An asparagine on a loop marks this site on the target, an archaeal DUF1894 domain-containing protein. Beside it lies a hydrophobic patch bordered by basic side chains. All structures and binding effects described here are computed, not measured.

Target: MDIRLSRPCIEDPTRYIAECHIGKKVSIEKLCGILRNINAKELKCSINLGVARFELEGRSVMIYQSGRVDIRRIRTTDEASDMMNRIIRLIENAL

Starting minibinder, 84 residues: SREARAQRIAEPLLKLVKEVFRTGDPKLKEAVKKYIEEKLVEIKGDNSPAVKAEAEHDVNLLFEVQEPPVSVDVLRNLVAAYLQ

The binder's third and fourth helices meet the target around that asparagine, N48. Each mutant is made from and compared with the current lead, initially the starting design.

## Mutant 1

Q: Binder D58 in helix 3 hydrogen-bonds to target S46 and N48, and A81 in helix 4 rests against N48. What do D58N and A81Q do?

A: They are expected to hurt greatly. Q81 still meets target N48, but N58 makes neither hydrogen bond, the binder shifts, and its E54 and H57 lose their bonds too. The carboxylate may anchor helix 3, though neither replacement is tested alone.

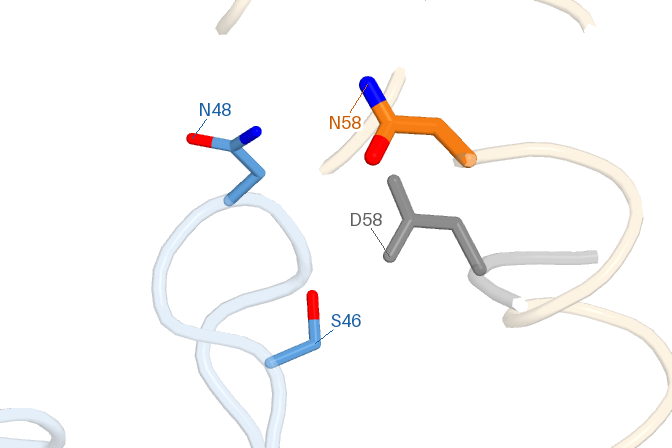
D58N by target S46 and N48, with the old side chain gray, the new one orange and target residues blue. Throughout, dashed lines are the polar contacts of just the one model drawn; the discussion ignores those that don't recur across predictions.

## Mutant 2

Q: In helix 3, L61 lies on target K44, C45, S46, L49 and V51, and E64 forms salt bridges with target K44 and R53. Y82 in helix 4 touches target N48. How do L61F, E64I and Y82M fare?

A: This trio is expected to hurt badly. F61 reaches further, to target A52 and R53, but I64 cannot form salt bridges and M82 only grazes N48. Any of the three could be responsible.

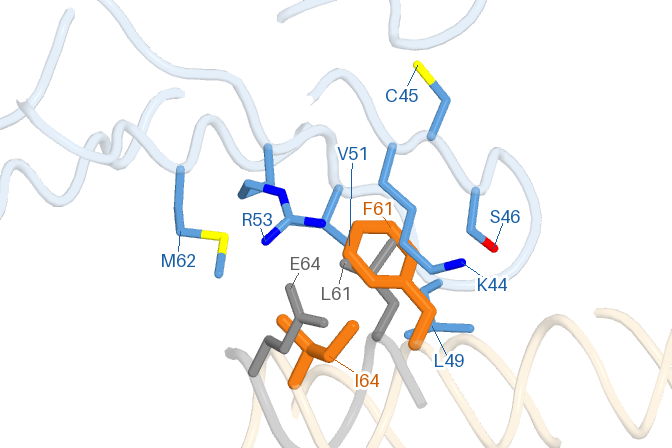
L61F and E64I near target K44, V51 and R53.

## Mutant 3

Q: V74 in helix 4 leans on target L49 and Y64. What follows from V74K?

A: The replacement is expected to hurt. Lysine leaves Y64 and hardly reaches L49, suggesting that a long, charged side chain suits this hydrophobic spot poorly.

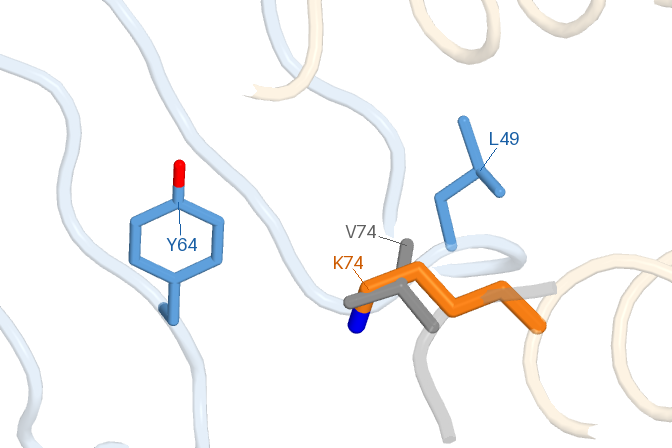
V74K beside target L49 and Y64.

## Mutant 4

Q: Binder L61 sits by target L49 and V51. In helix 4, N77 skims target N48 and Q65, and L78 covers target N48 and L49. What about L61W, N77T and L78F?

A: Together they are expected to hurt severely. No reliable binding geometry emerges, so contacts cannot explain why, though the larger rings might crowd the interface.

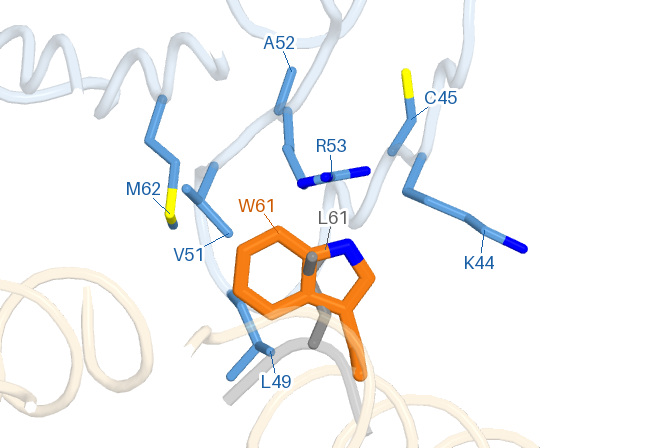
L61W among target K44, L49, V51 and R53.

## Mutant 5

Q: H57 in helix 3 hydrogen-bonds to the target's C45 backbone, E67 in the binder's loop pairs with target R72, and Y82 meets target N48. How do H57F, E67S and Y82I compare?

A: They are expected to hurt a great deal. The binder cannot be placed with confidence, and the cause remains unresolved.

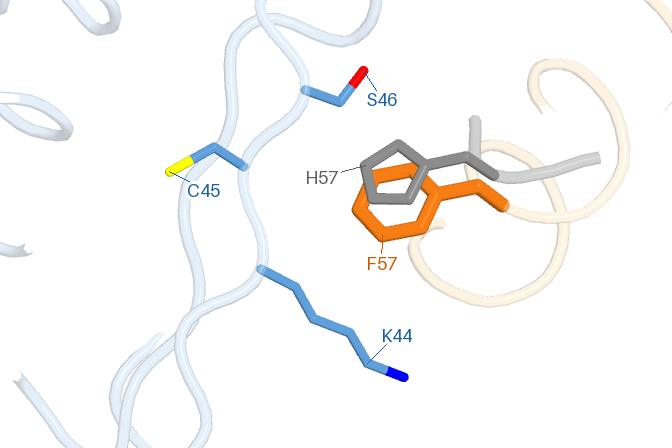
H57F near target K44, C45 and S46.

## Mutant 6

Q: Q66, in the binder's loop, has no lasting contact with the target. What does Q66P do?

A: It is expected to help, and this mutant becomes the current lead. P66 settles against target D70. Proline also restricts the backbone, which may steady the loop.

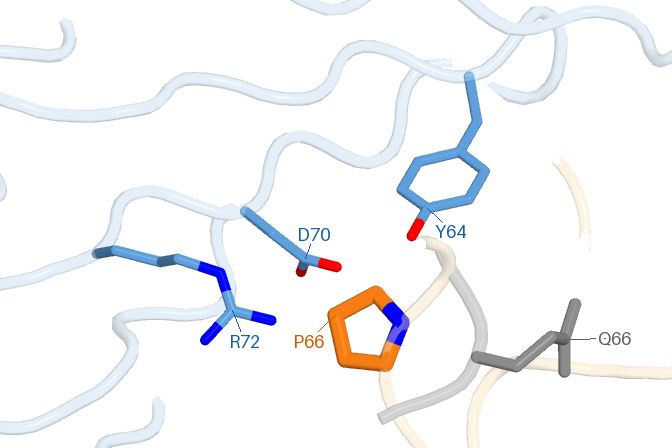
Q66P with target Y64, D70 and R72.

## Mutant 7

Q: Binder H57 bonds to the target's C45 backbone, and L61 touches target K44, S46, L49 and V51. What comes of H57I and L61F?

A: The pair is expected to hurt greatly. I57 cannot make the hydrogen bond, and F61 leaves target L49 while reaching R53 and M62. Binder E64 also loses its bridge to target K44, perhaps because the ring disturbs its neighbors.

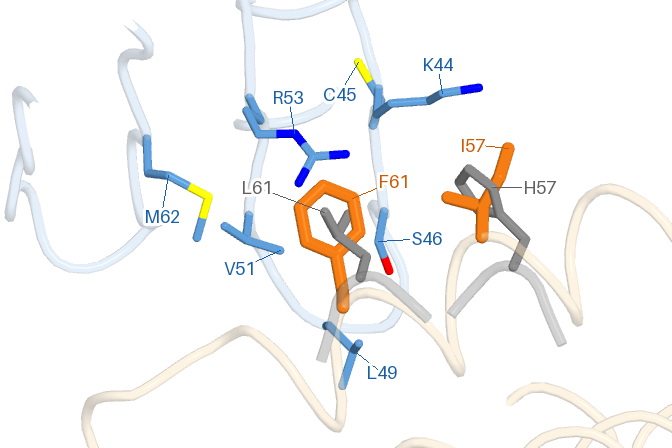
L61F and H57I by target K44, C45, L49 and R53.

## Mutant 8

Q: Binder Y82 rests on target N48. What is the effect of Y82L?

A: Leucine is expected to hurt. It scarcely reaches N48, although binder H57 gains contact with target K44. Tyrosine's long, flat side chain probably covers the N48 amide better.

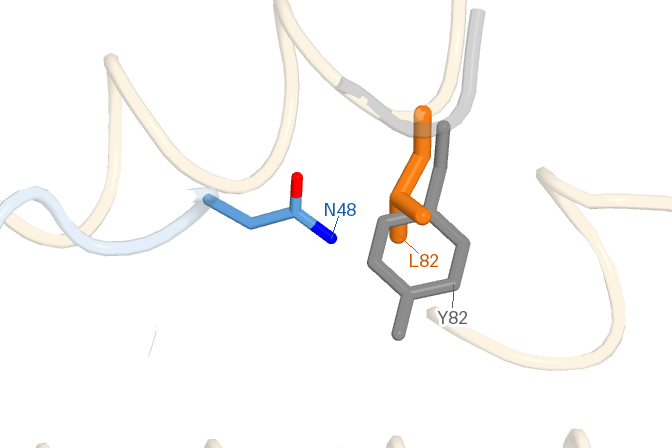
Y82L beside target N48.

## Mutant 9

Q: E54 in helix 3 hydrogen-bonds to target N48, L61 lies over target L49 and V51, and V65 in the binder's loop touches target Y64. How do E54R, L61F and V65R fare?

A: This combination is expected to hurt badly. The modelled complex is too uncertain to interpret, but adding arginines near a basic surface is a plausible liability.

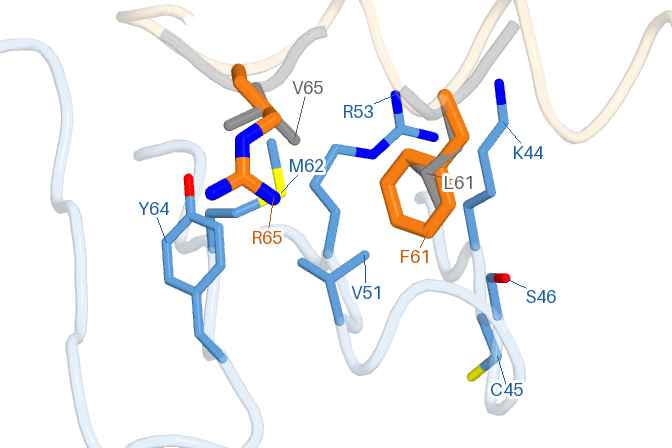
L61F and V65R near target V51, R53, M62 and Y64.

## Mutant 10

Q: Binder V65 touches target Y64, while N77 brushes target N48, L49 and Q65. What do V65I and N77R do?

A: They are expected to help, and both join the current lead. I65 stays on Y64, and R77 makes only light contact. Binder H57 gains target K44 and E64 gains a backbone hydrogen bond to target R72, while Y82 leaves target N48. A subtle reseating may explain the gain, with neither replacement isolated.

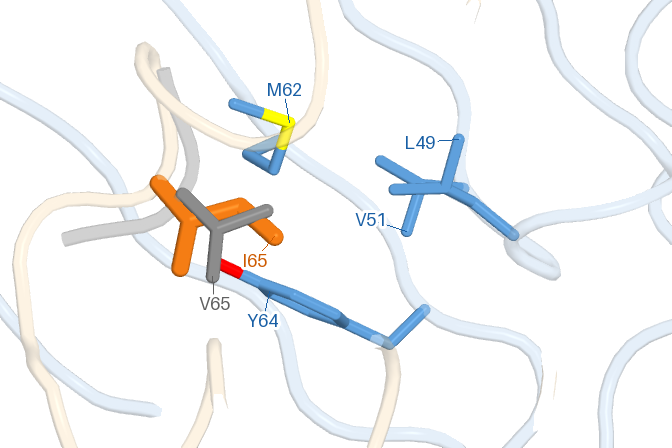
V65I among target L49, V51, M62 and Y64.

## Mutant 11

Q: Binder E67 now has no stable target contact, nor does S71 in helix 4, while V74 touches target L49. What about E67N, S71L and V74G?

A: The set is expected to help and is carried forward. N67 meets target R68 and binder Y82 returns to target N48. L71 makes no lasting contact, and G74 only grazes L49. The new packing may outweigh the lost valine, but individual contributions are unknown.

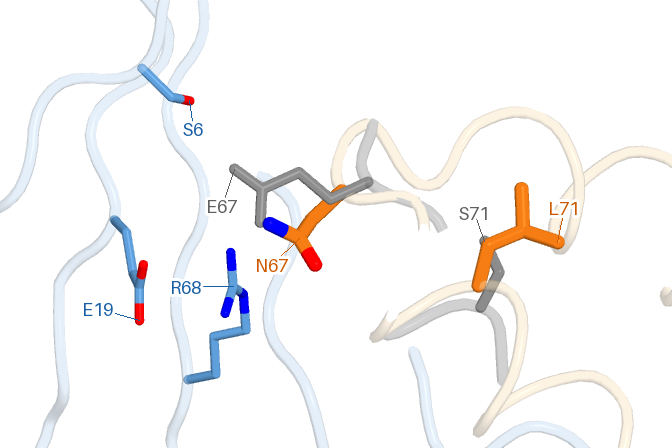
E67N and S71L with target S6, E19 and R68.

## Mutant 12

Q: Binder H57 engages target K44 and C45, L61 spans the patch around target V51, and I65 lies on target M62 and Y64. What follows from H57I, L61V and I65Y?

A: These are expected to hurt. Y65 adds target L49 and V51, but I57 loses the backbone bond, V61 misses target C45 and S46, and binder N67 and V70 lose their packing. Tyrosine's wider reach apparently fails to compensate.

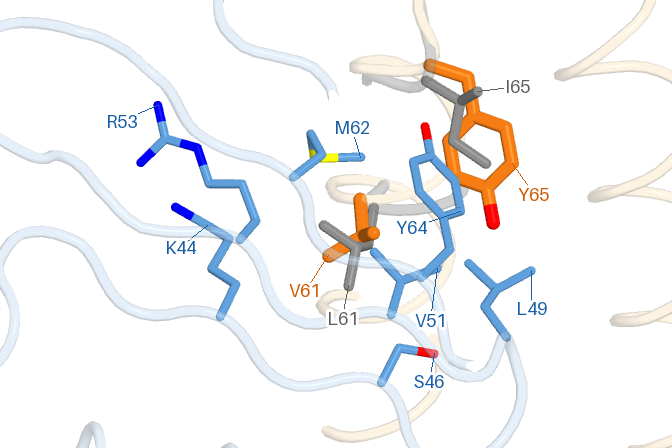
L61V and I65Y by target L49, V51, M62 and Y64.

## Mutant 13

Q: Binder E54 bonds to target N48, D58 bonds to target S46 and N48, and P66 nestles against target I17, D70 and R72. How do E54R, D58N and P66A compare?

A: The mutant is expected to hurt binding. N58 keeps the S46 bond, but neither it nor R54 bonds to N48, and A66 only skims I17 and R72. Both the polar and the packing losses may matter.

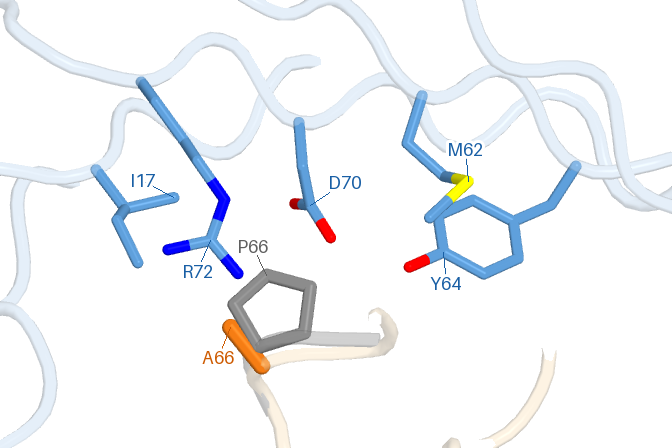
P66A near target I17, D70 and R72.

## Mutant 14

Q: Binder L61 covers the patch around target V51, E64 bridges target K44 and R53, and I65 touches target M62 and Y64. What do L61V, E64D and I65A do?

A: Shortening all three is expected to hurt. V61 loses target C45 and V51, D64 keeps the R53 bridge but not the K44 one, and A65 hardly reaches Y64. The smaller side chains probably leave the surface underfilled.

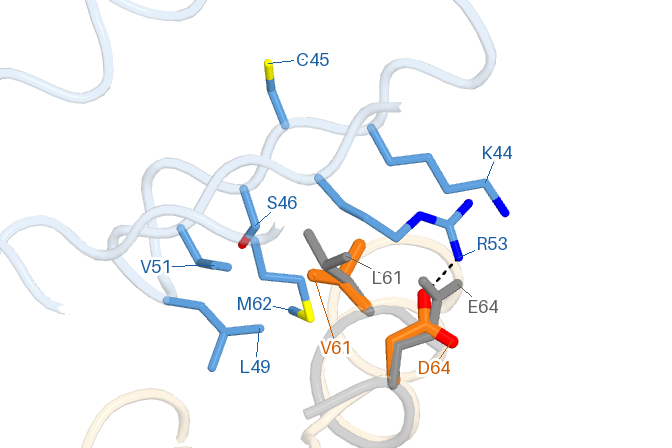
L61V and E64D with target K44, V51 and R53.

## Mutant 15

Q: Binder E64 bridges target K44 and R53 and has a backbone hydrogen bond to target R72. What comes of E64Q?

A: It is expected to make little difference, so the current lead stays. Q64 hydrogen-bonds to R53 and keeps the R72 bond, suggesting that length and polarity can stand in for charge.

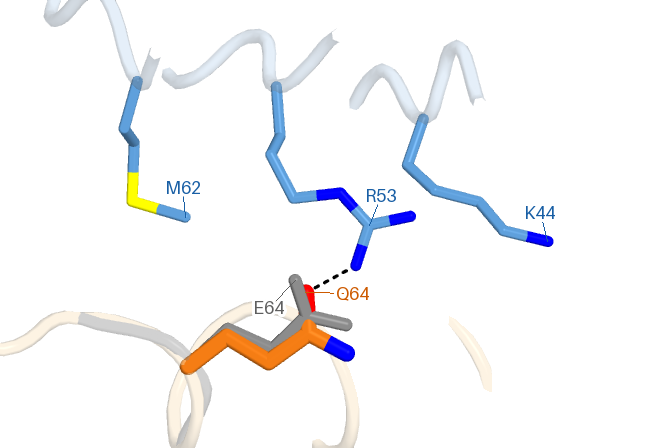
E64Q beside target K44, R53 and M62.

## Mutant 16

Q: Binder H57 touches target K44 and bonds to the C45 backbone, while R77 now rests on target L49. How do H57F and R77S fare?

A: Little change is expected, and neither is kept. F57 lies against K44 and C45, S77 makes only glancing contact, and binder L61 loses target C45 and S46. Ring packing may offset the missing hydrogen bond.

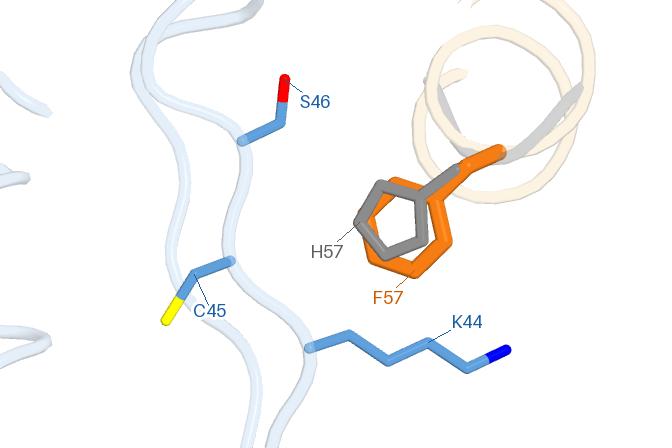
H57F by target K44, C45 and S46.

## Mutant 17

Q: V70 in helix 4 touches target Y64 and R68. What does V70L do?

A: It is expected to be roughly neutral and is not kept. L70 holds the same partners, while binder N67 and Y82 lose their packing. The extra bulk seems to offer no net benefit.

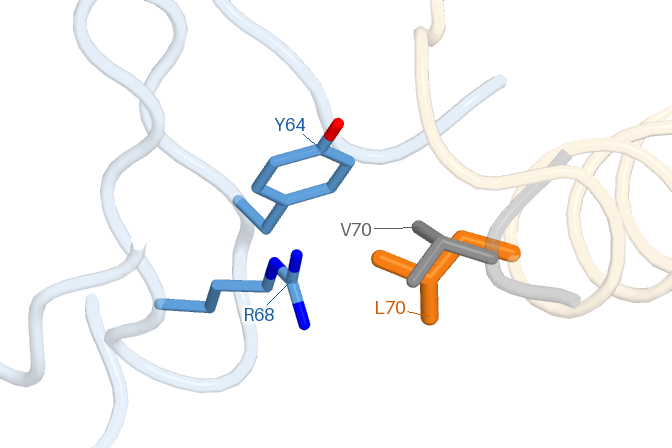
V70L near target Y64 and R68.

## What the predictions favor

The best design carries V65I, Q66P, E67N, S71L, V74G and N77R, and is predicted to be a far better binder than the start.

Final sequence: SREARAQRIAEPLLKLVKEVFRTGDPKLKEAVKKYIEEKLVEIKGDNSPAVKAEAEHDVNLLFEIPNPPVLVDGLRRLVAAYLQ

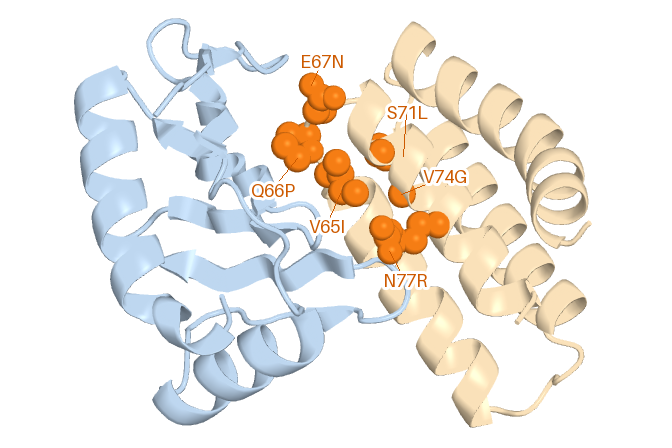
The final complex, with the target pale blue, the binder pale orange and side chains that differ from the start as orange spheres.

The predictions favor surrounding target N48 with hydrogen bonds from acidic binder residues at 54 and 58 and with packing from L78, A81 and Y82. For the hydrophobic patch around target L49 and V51, they favor leucine at binder position 61. Every larger or smaller residue tried there belongs to a poorer mutant, though always alongside other replacements.

Binder position 57 appears to accept histidine or phenylalanine, and 64 suits a long polar side chain facing target R53. The preferred loop has isoleucine at 65, proline at 66 and asparagine at 67, with only the proline's benefit shown on its own. Valine or leucine at binder position 70 covers target Y64 and R68.

In the binder, the predictions discourage lysine at 74 and leucine at 82. Less certainly, because these changes come in groups, they also discourage arginine at 54 or 65, asparagine at 58, isoleucine at 57, and shortening the side chains at 61, 64 and 65 together.